# Designing a minibinder for a Ceraceosorus prefoldin beta-like protein

How can a helical binder grip a surface where oily side chains lie among charges and backbone polar groups? This site on a prefoldin beta-like protein from Ceraceosorus, built from helices, strands and loops, poses that problem: burying hydrocarbon is generally favorable, while burying an unpaired charge is costly. All structures and binding changes here are computed, not observed in experiments.

Target sequence: MSATASTKGASGSTPLSEQQVAQRFQTLRSEMTSIATKISEIEGETEEHRAVIETLKQTAATAPDRKCFRLIGGVLVERKVAEVVPTLEANVASLRQVLEALLQQYKGKEEESQALQKKYQTAQ

Starting 77-residue binder, the first lead: MSESESDDELDEAQIRLAIREAFRELGDDPEAQRELADKLKSVKRREGESGAELFRRIARIIREVIEARRARRRRAQ

A model of the two together, with the target as the first chain:
Amino acid sequence: MSATASTKGASGSTPLSEQQVAQRFQTLRSEMTSIATKISEIEGETEEHRAVIETLKQTAATAPDRKCFRLIGGVLVERKVAEVVPTLEANVASLRQVLEALLQQYKGKEEESQALQKKYQTAQ
Amino acid sequence: MSESESDDELDEAQIRLAIREAFRELGDDPEAQRELADKLKSVKRREGESGAELFRRIARIIREVIEARRARRRRAQ
């Protein structure tokens, strides 16, 4: 029996054109580069917060009533160092959550790129 | 003025953090980021100025740039 007649046995999938595949790869690569840049920015912001928190904790240990300033909504507010440290630690936790989400987004796009490559045999 | 190295280090650390937070709040607004960067380039600690006094001058610049950005966005709506 010759099943080569390319008839009703074909599944319902619609193949992408070579142009559509190339465009999708370019889009994925661009998106991954953008995400990597954001990851680097978030990592830098997180480290700067940690460095400041360390300085504030040292001050709080020796002068717990020492005052410092916080920028809240564009307004400079005077606060005790001991009150500011928990707020900055919460900011670090939030930045870590953003970083985790970005890492997952990056991995998802990397996996899509690899799957597309295998499906259309564009390796090489 | 207080010559405590600990007091100056704290004020400088807070200034650094406030500047980073301000740039993040300006986010994807390159005009506002450029304006902030330009205004901060001309800020130098004055003779006899405390770290707290310097911080207040920098905070005023940050507030001015944020408010100017908000005003431009309202007119564009």
């Amino acid at each position: 029996m010759s099943a080569t007649a390319s008839t009703k046995g074909a599944s319902g999938s619609t193949p992408l054109s070579e142009q559509q595949v190339a465009q999708r790869f370019q889009t994925l690569r661009s998106e991954m580069t953008s995400i990597a840049t954001k990851i680097s920015e978030i990592e830098g912001e997180t480290e700067e917060h940690r460095a400041v928190i360390e300085t504030l904790k040292q001050t709080a240990a020796t002068a717990p009533d020492r005052k410092c300033f916080r920028l809240i909504g564009g307004v400079l507010v005077e606060r005790k160092v001991a009150e500011v440290v928990p707020t900055l630690e919460a900011n670090v936790a939030s930045l870590r959550q953003v970083l985790e989400a970005l890492l997952q987004q990056y991995k998802g796009k990397e996996e899509e790129s690899q799957a597309l490559q295998k499906k259309y045999q564009t390796a090489q | 003025m207080s010559e405590s190295e600990s007091d100056d280090e704290l004020d400088e650390a807070q200034i650094r953090l406030a500047i980073r937070e301000a740039f993040r709040e300006l986010g994807d607004d390159p005009e506002a980021q450029r304006e902030l960067a330009d205004k901060l380039k001309s800020v130098k600690r004055r003779e006899g100025e405390s770290g707290a006094e310097l911080f207040r001058r920098i905070a005023r610049i940050i507030r001015e740039v944020i408010e100017a950005r908000r005003a431009r966005r309202r007119r564009a709506q």

## L10E+R20Q

True or false: compared with the current lead, L10E+R20Q changes predicted binding very little.

Prediction: False; binding deteriorates. In the lead, binder L10 rests against target L56, and binder R20 forms a salt bridge with target E48. The variant cannot be placed reliably. Putting a charge beside leucine and removing an ion pair could both hurt.

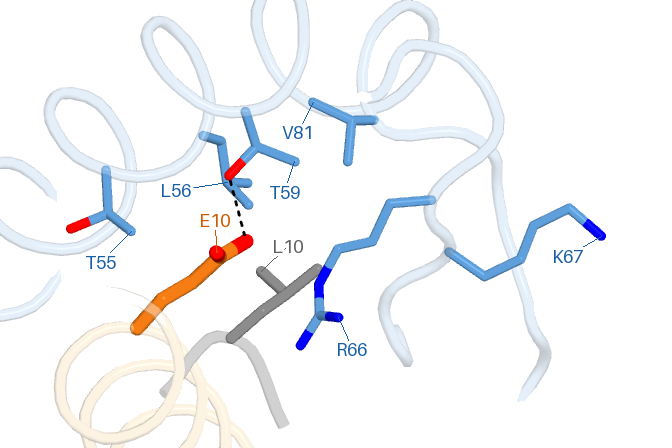
L10E near target L56, T59 and V81, with the old side chain gray, the new one orange and target residues blue. Each close-up shows one of several predicted models, with close polar atoms joined by dashes; some don't hold up in repeat predictions, and the text doesn't count them.

## D11W+Q14L

Could you check whether D11W+Q14L gives the target a stronger partner than the current lead?

Prediction: Yes, a stronger partner, and the new lead. Binder position 11 trades a salt bridge with target R66 for glancing contacts with R66, C68 and F69. Position 14 still meets target C68 but loses its hydrogen bond to the F69 backbone. Nonpolar coverage of this strand plausibly outweighs both losses.

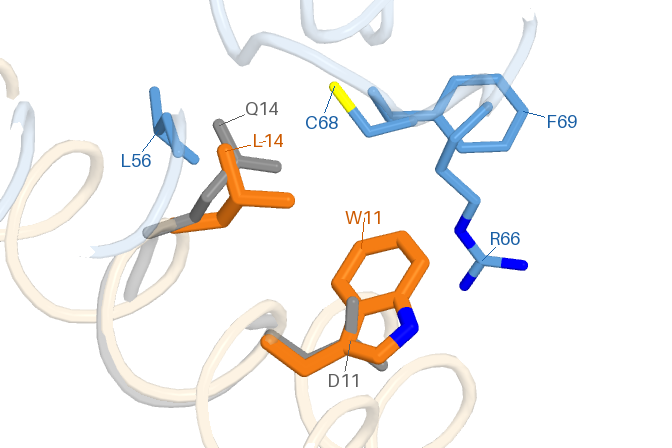
D11W and Q14L beside target R66, C68 and F69.

## L10F+E21D+K41G+A52E

Should L10F+E21D+K41G+A52E be avoided?

Prediction: No, it boosts binding, and all four changes carry forward. Where leucine reached target R66 and V81, binder F10 spans L56, T59, R66 and C68. Binder D21 keeps the salt bridge to target R70 and adds packing and a backbone hydrogen bond with L71. Binder positions 41 and 52 make no lasting contact, so the first two changes are the likelier contributors.

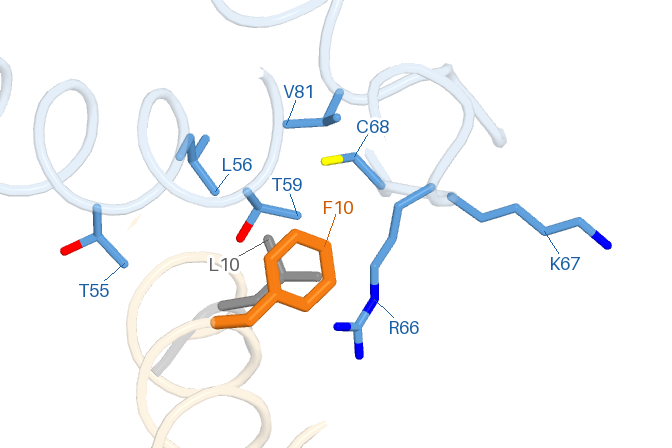
L10F among target L56, T59, R66 and C68.

## D7K+L17I

True or false: D7K+L17I leaves predicted binding close to the current lead's.

Prediction: False; binding deteriorates sharply. Reversing the charge at binder position 7 removes its salt bridge with target R66. Binder I17 keeps target L88 but exchanges R70 for H49 and V52. The lost ion pair, isoleucine's different branching, or both may be responsible.

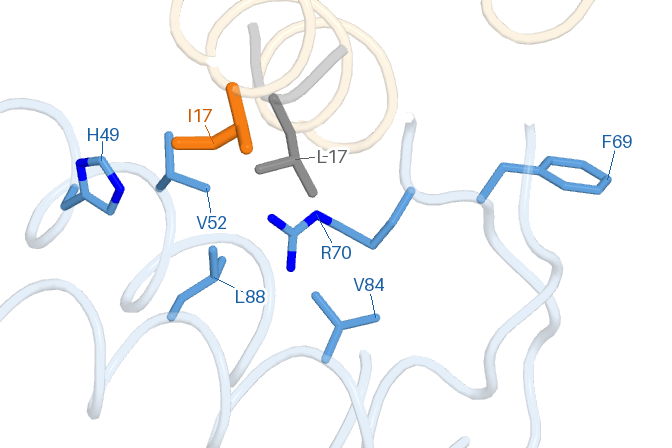
L17I with target H49, V52, R70 and L88.

## F23M+R63L

Does F23M+R63L give the target a stronger partner than the current lead?

Prediction: Yes, a stronger one, which becomes the lead. Binder R63 only grazed target G74; leucine brushes L71 and L76 too, and may suit these oily neighbors better. Binder I66 replaces I62 against target L71, while binder position 23 has no steady contact either way. Such small differences explain the gain only partly.

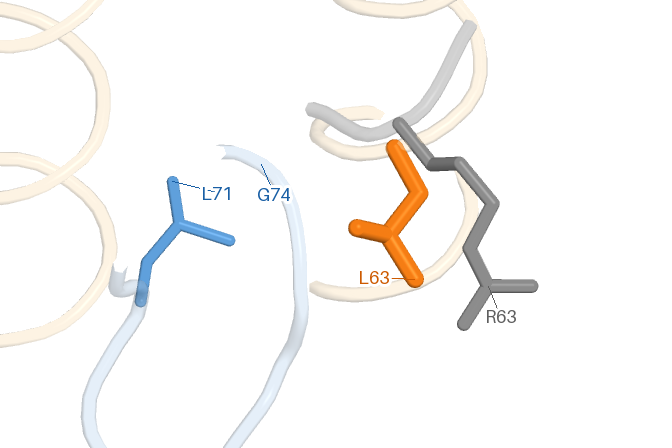
R63L near target L71 and G74.

## W11L+A13Y+L17Y+R70Q

Should W11L+A13Y+L17Y+R70Q be avoided?

Prediction: Yes, binding drops steeply, and no dependable binding mode emerges. In the lead, binder W11 lies on target F69, A13 on target T55 and L56, and L17 on target R70 and L88. The binder's own R70 hydrogen-bonds to the target G73 backbone. Two bulky tyrosines may crowd the interface, though no change is isolated.

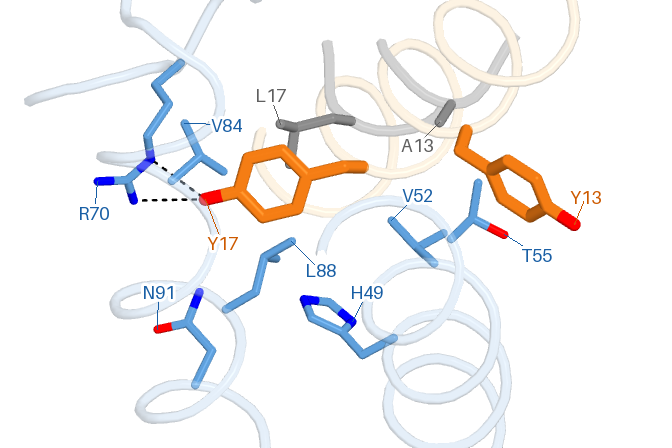
A13Y and L17Y near target V52, T55, R70 and L88.

## L14F+D21F

True or false: against the current lead, L14F+D21F makes little difference to predicted binding.

Prediction: False; binding is far weaker, and the arrangement is uncertain. A ring may not fit where binder L14 meets target C68. Phenylalanine also cannot reproduce binder D21's salt bridge to target R70 or its hydrogen bond to the L71 backbone.

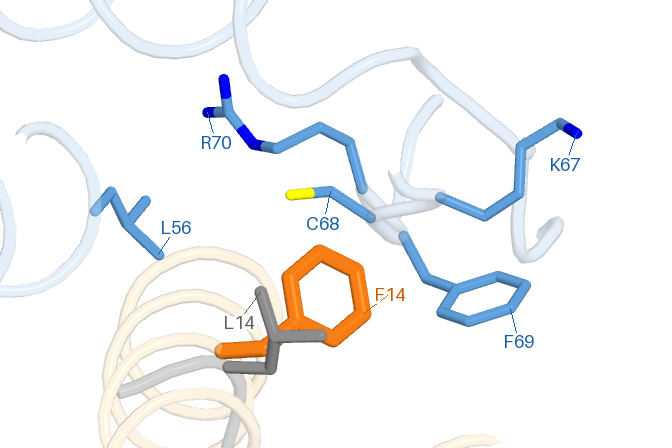
L14F near target C68 and F69, with the variant laid onto the earlier design's pose.

## L14Y+L17A+F55Q+A59Q

Could you check whether L14Y+L17A+F55Q+A59Q makes a stronger partner than the current lead?

Prediction: No, a much weaker one, with no trustworthy placement. Binder position 14 again puts a ring by target C68, while A17 shortens the side chain that met target R70 and L88. Polar glutamines replace binder F55, which lay against target F69, and A59, which skimmed target L76. Crowding and lost nonpolar contact are both plausible.

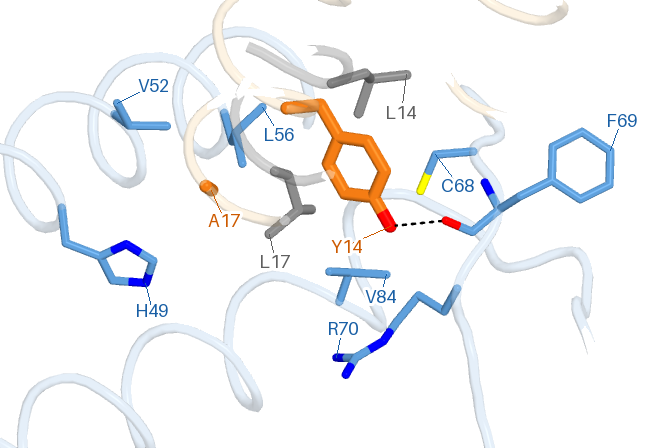
L14Y and L17A near target V52, C68 and R70.

## W11F+D21E

Should W11F+D21E be avoided?

Prediction: Yes, binding drops. Binder E21 preserves aspartate's interactions with target R70 and L71. Binder F11, however, loses tryptophan's hold on target F69 and merely grazes R66. The smaller ring is therefore the likelier cause, although binder R16, L17 and M20's predecessor R20 also each lose a contact.

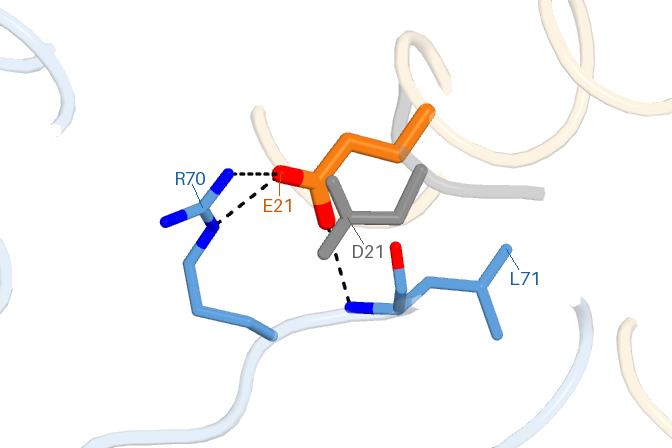
D21E beside target R70 and L71.

## W11F+L17F

True or false: W11F+L17F has about the same predicted binding as the current lead.

Prediction: False; binding deteriorates greatly, and the complex is poorly defined. The previous variant carried W11F with a smaller loss, so suspicion falls on L17F. Its rigid ring may not fit where binder L17 meets target R70 and L88.

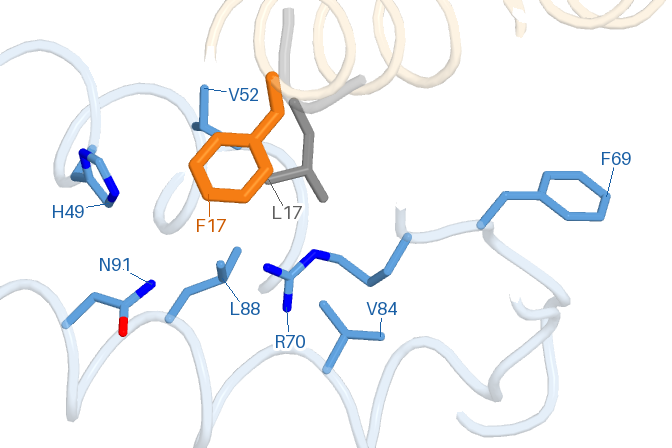
L17F among target V52, R70, V84 and L88.

## F10K+D21M+A22M+L63N

Does F10K+D21M+A22M+L63N offer the target a stronger partner than the current lead?

Prediction: No, a far weaker one, without a reliable fit. Binder K10 replaces the ring covering target L56, T59, R66 and C68 with a charge that R66 could repel. Binder M21 cannot form a salt bridge with target R70. Binder A22 and L63 had only light contacts, including target L71, so the first two changes look more damaging.

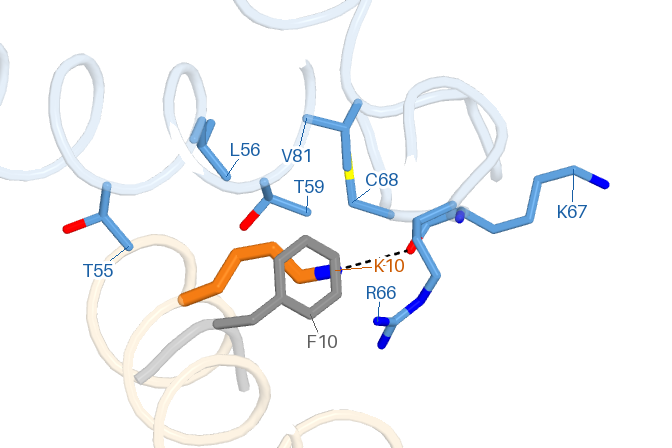
F10K near target L56, T59, R66 and C68.

## A13R+L17V+R20F+R56V

Should A13R+L17V+R20F+R56V be avoided?

Prediction: Yes, binding drops heavily, and the binder shifts. Its position 13 moves from target T55 and L56 to A51 and V52; position 17 from R70 and L88 to E48, H49 and V52; and position 20 from H49 to E45 and L95. Binder V56 settles against target F69, but W11 leaves it, and binder F10 loses target T59 and C68. The new contacts apparently cannot compensate.

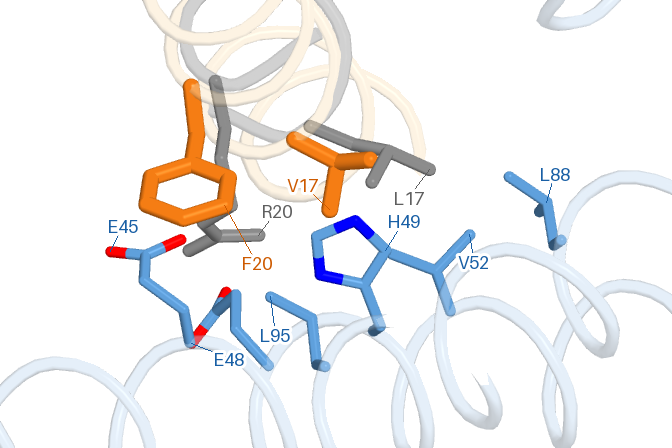
L17V and R20F near target E45, H49, V52 and L95, with the old binder laid onto the new pose.

## R20M+I62L

True or false: R20M+I62L barely alters predicted binding relative to the current lead.

Prediction: False; binding improves, making this the new lead. Binder R20 rested on target H49 without its original salt bridge; methionine covers both E48 and H49. Binder L62 presses against target L71, which isoleucine only brushed, and binder L63 now engages target L71 and V75. Closer packing in either region could explain the gain.

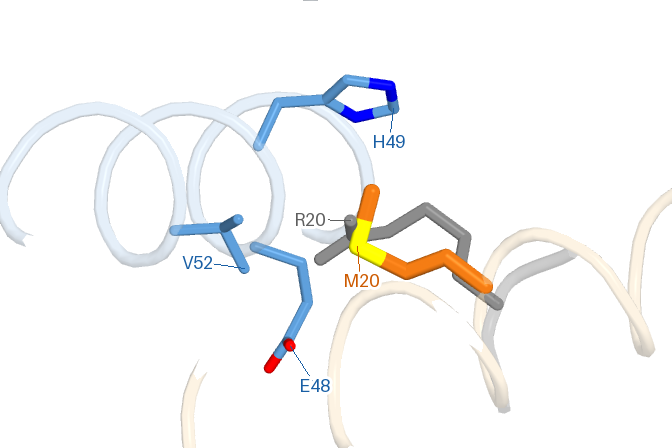
R20M beside target E48, H49 and V52.

## I66V+R70Q

Could you check whether I66V+R70Q gives the target a stronger partner than the current lead?

Prediction: No, an equivalent one, so the lead stays. Binder V66 has looser contact with target L71, and binder Q70 loses the hydrogen bond to the target G73 backbone. Those contacts may be dispensable, or offset as binder E25 meets target L71 and binder L63 reaches target L76.

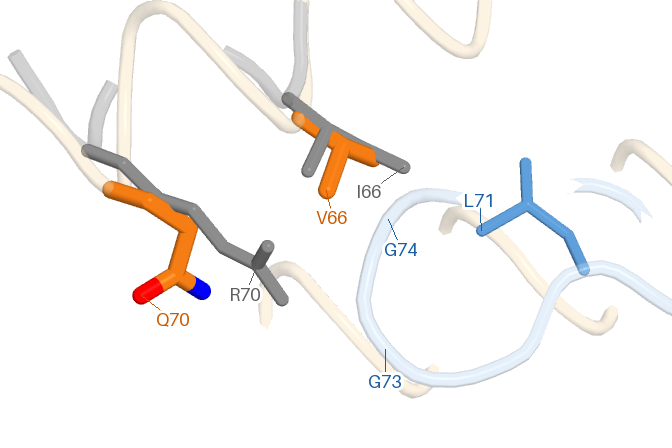
I66V and R70Q near target L71, G73 and G74.

## L14A+M20K+A59L+L62V

Should L14A+M20K+A59L+L62V be avoided?

Prediction: Yes, binding drops. Binder K20 gains a salt bridge with target E48, and binder L59 packs against target L76. But binder A14 loses target C68, V62 scarcely reaches target L71, and binder F55 and L63 also shed contacts. The lost packing seems to outweigh the gains.

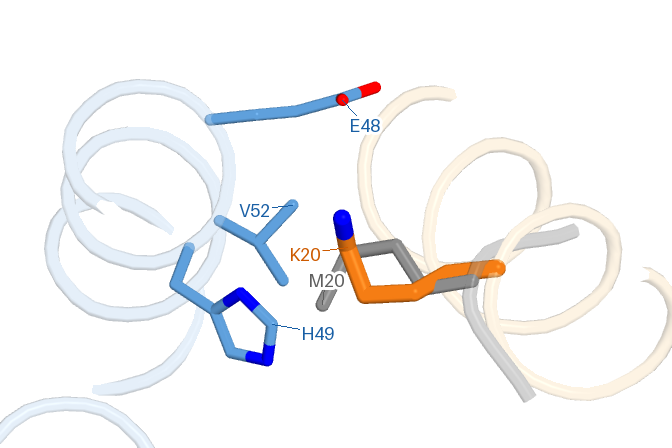
M20K beside target E48, H49 and V52.

## F55L+I66S

True or false: compared with the current lead, F55L+I66S changes predicted binding very little.

Prediction: False; binding deteriorates. Binder L55 still meets target F69 and L76, though with a smaller side chain. Binder S66 leaves target L71, and binder L63 loses target L71 and V75. Since valine at 66 was tolerated in another variant, small, polar serine may remove too much nonpolar surface, but F55L could also contribute.

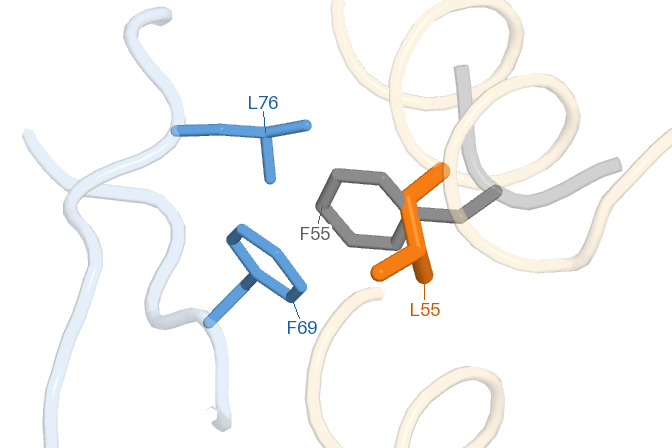
F55L near target F69 and L76, with the old binder laid onto the new pose.

## What does this target want from a binder?

The best design overall carries L10F+D11W+Q14L+R20M+E21D+F23M+K41G+A52E+I62L+R63L. It is predicted to bind far better than the start, with a confidently modelled interface.

Final sequence: MSESESDDEFWEALIRLAIMDAMRELGDDPEAQRELADKLGSVKRREGESGEELFRRIARILLEVIEARRARRRRAQ

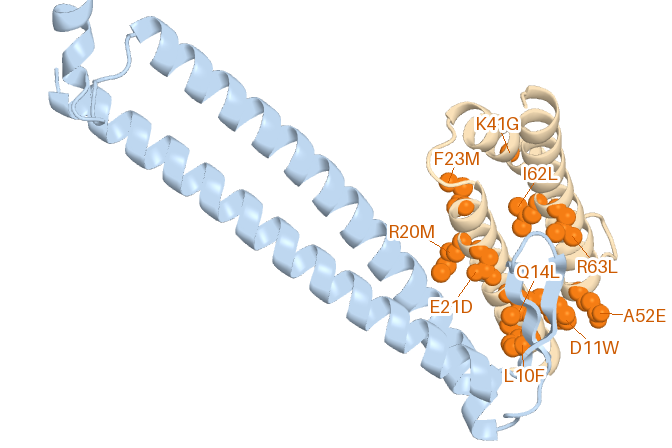
The final complex, with the target pale blue, the binder pale orange and side chains that differ from the start as orange spheres.

Changes always came in groups, so individual preferences are inferences. On the binder's first helix, the predictions favor aromatic F10 against target L56, T59, R66 and C68, and large W11 against target F69. They also favor small A13 by target T55 and L56, leucine at 14 against target C68, leucine at 17 against target R70 and L88, and flexible M20 across target E48 and H49. Two binder acids complete this face: D7 pairs with target R66, and D21 with target R70 and the L71 backbone.

On the third helix, the predictions favor nonpolar cover, with binder F55 on target F69 and L76, and binder L62, L63 and I66 around target L71. The hydrogen bond from binder R70 appears optional.

The predictions argue against charge at binder position 10, rings or alanine at 14, replacing L17, and removing the acids at 7 or 21. They also discourage shrinking the side chains that cover target F69 and L71 too far, or giving up nonpolar packing for an extra salt bridge.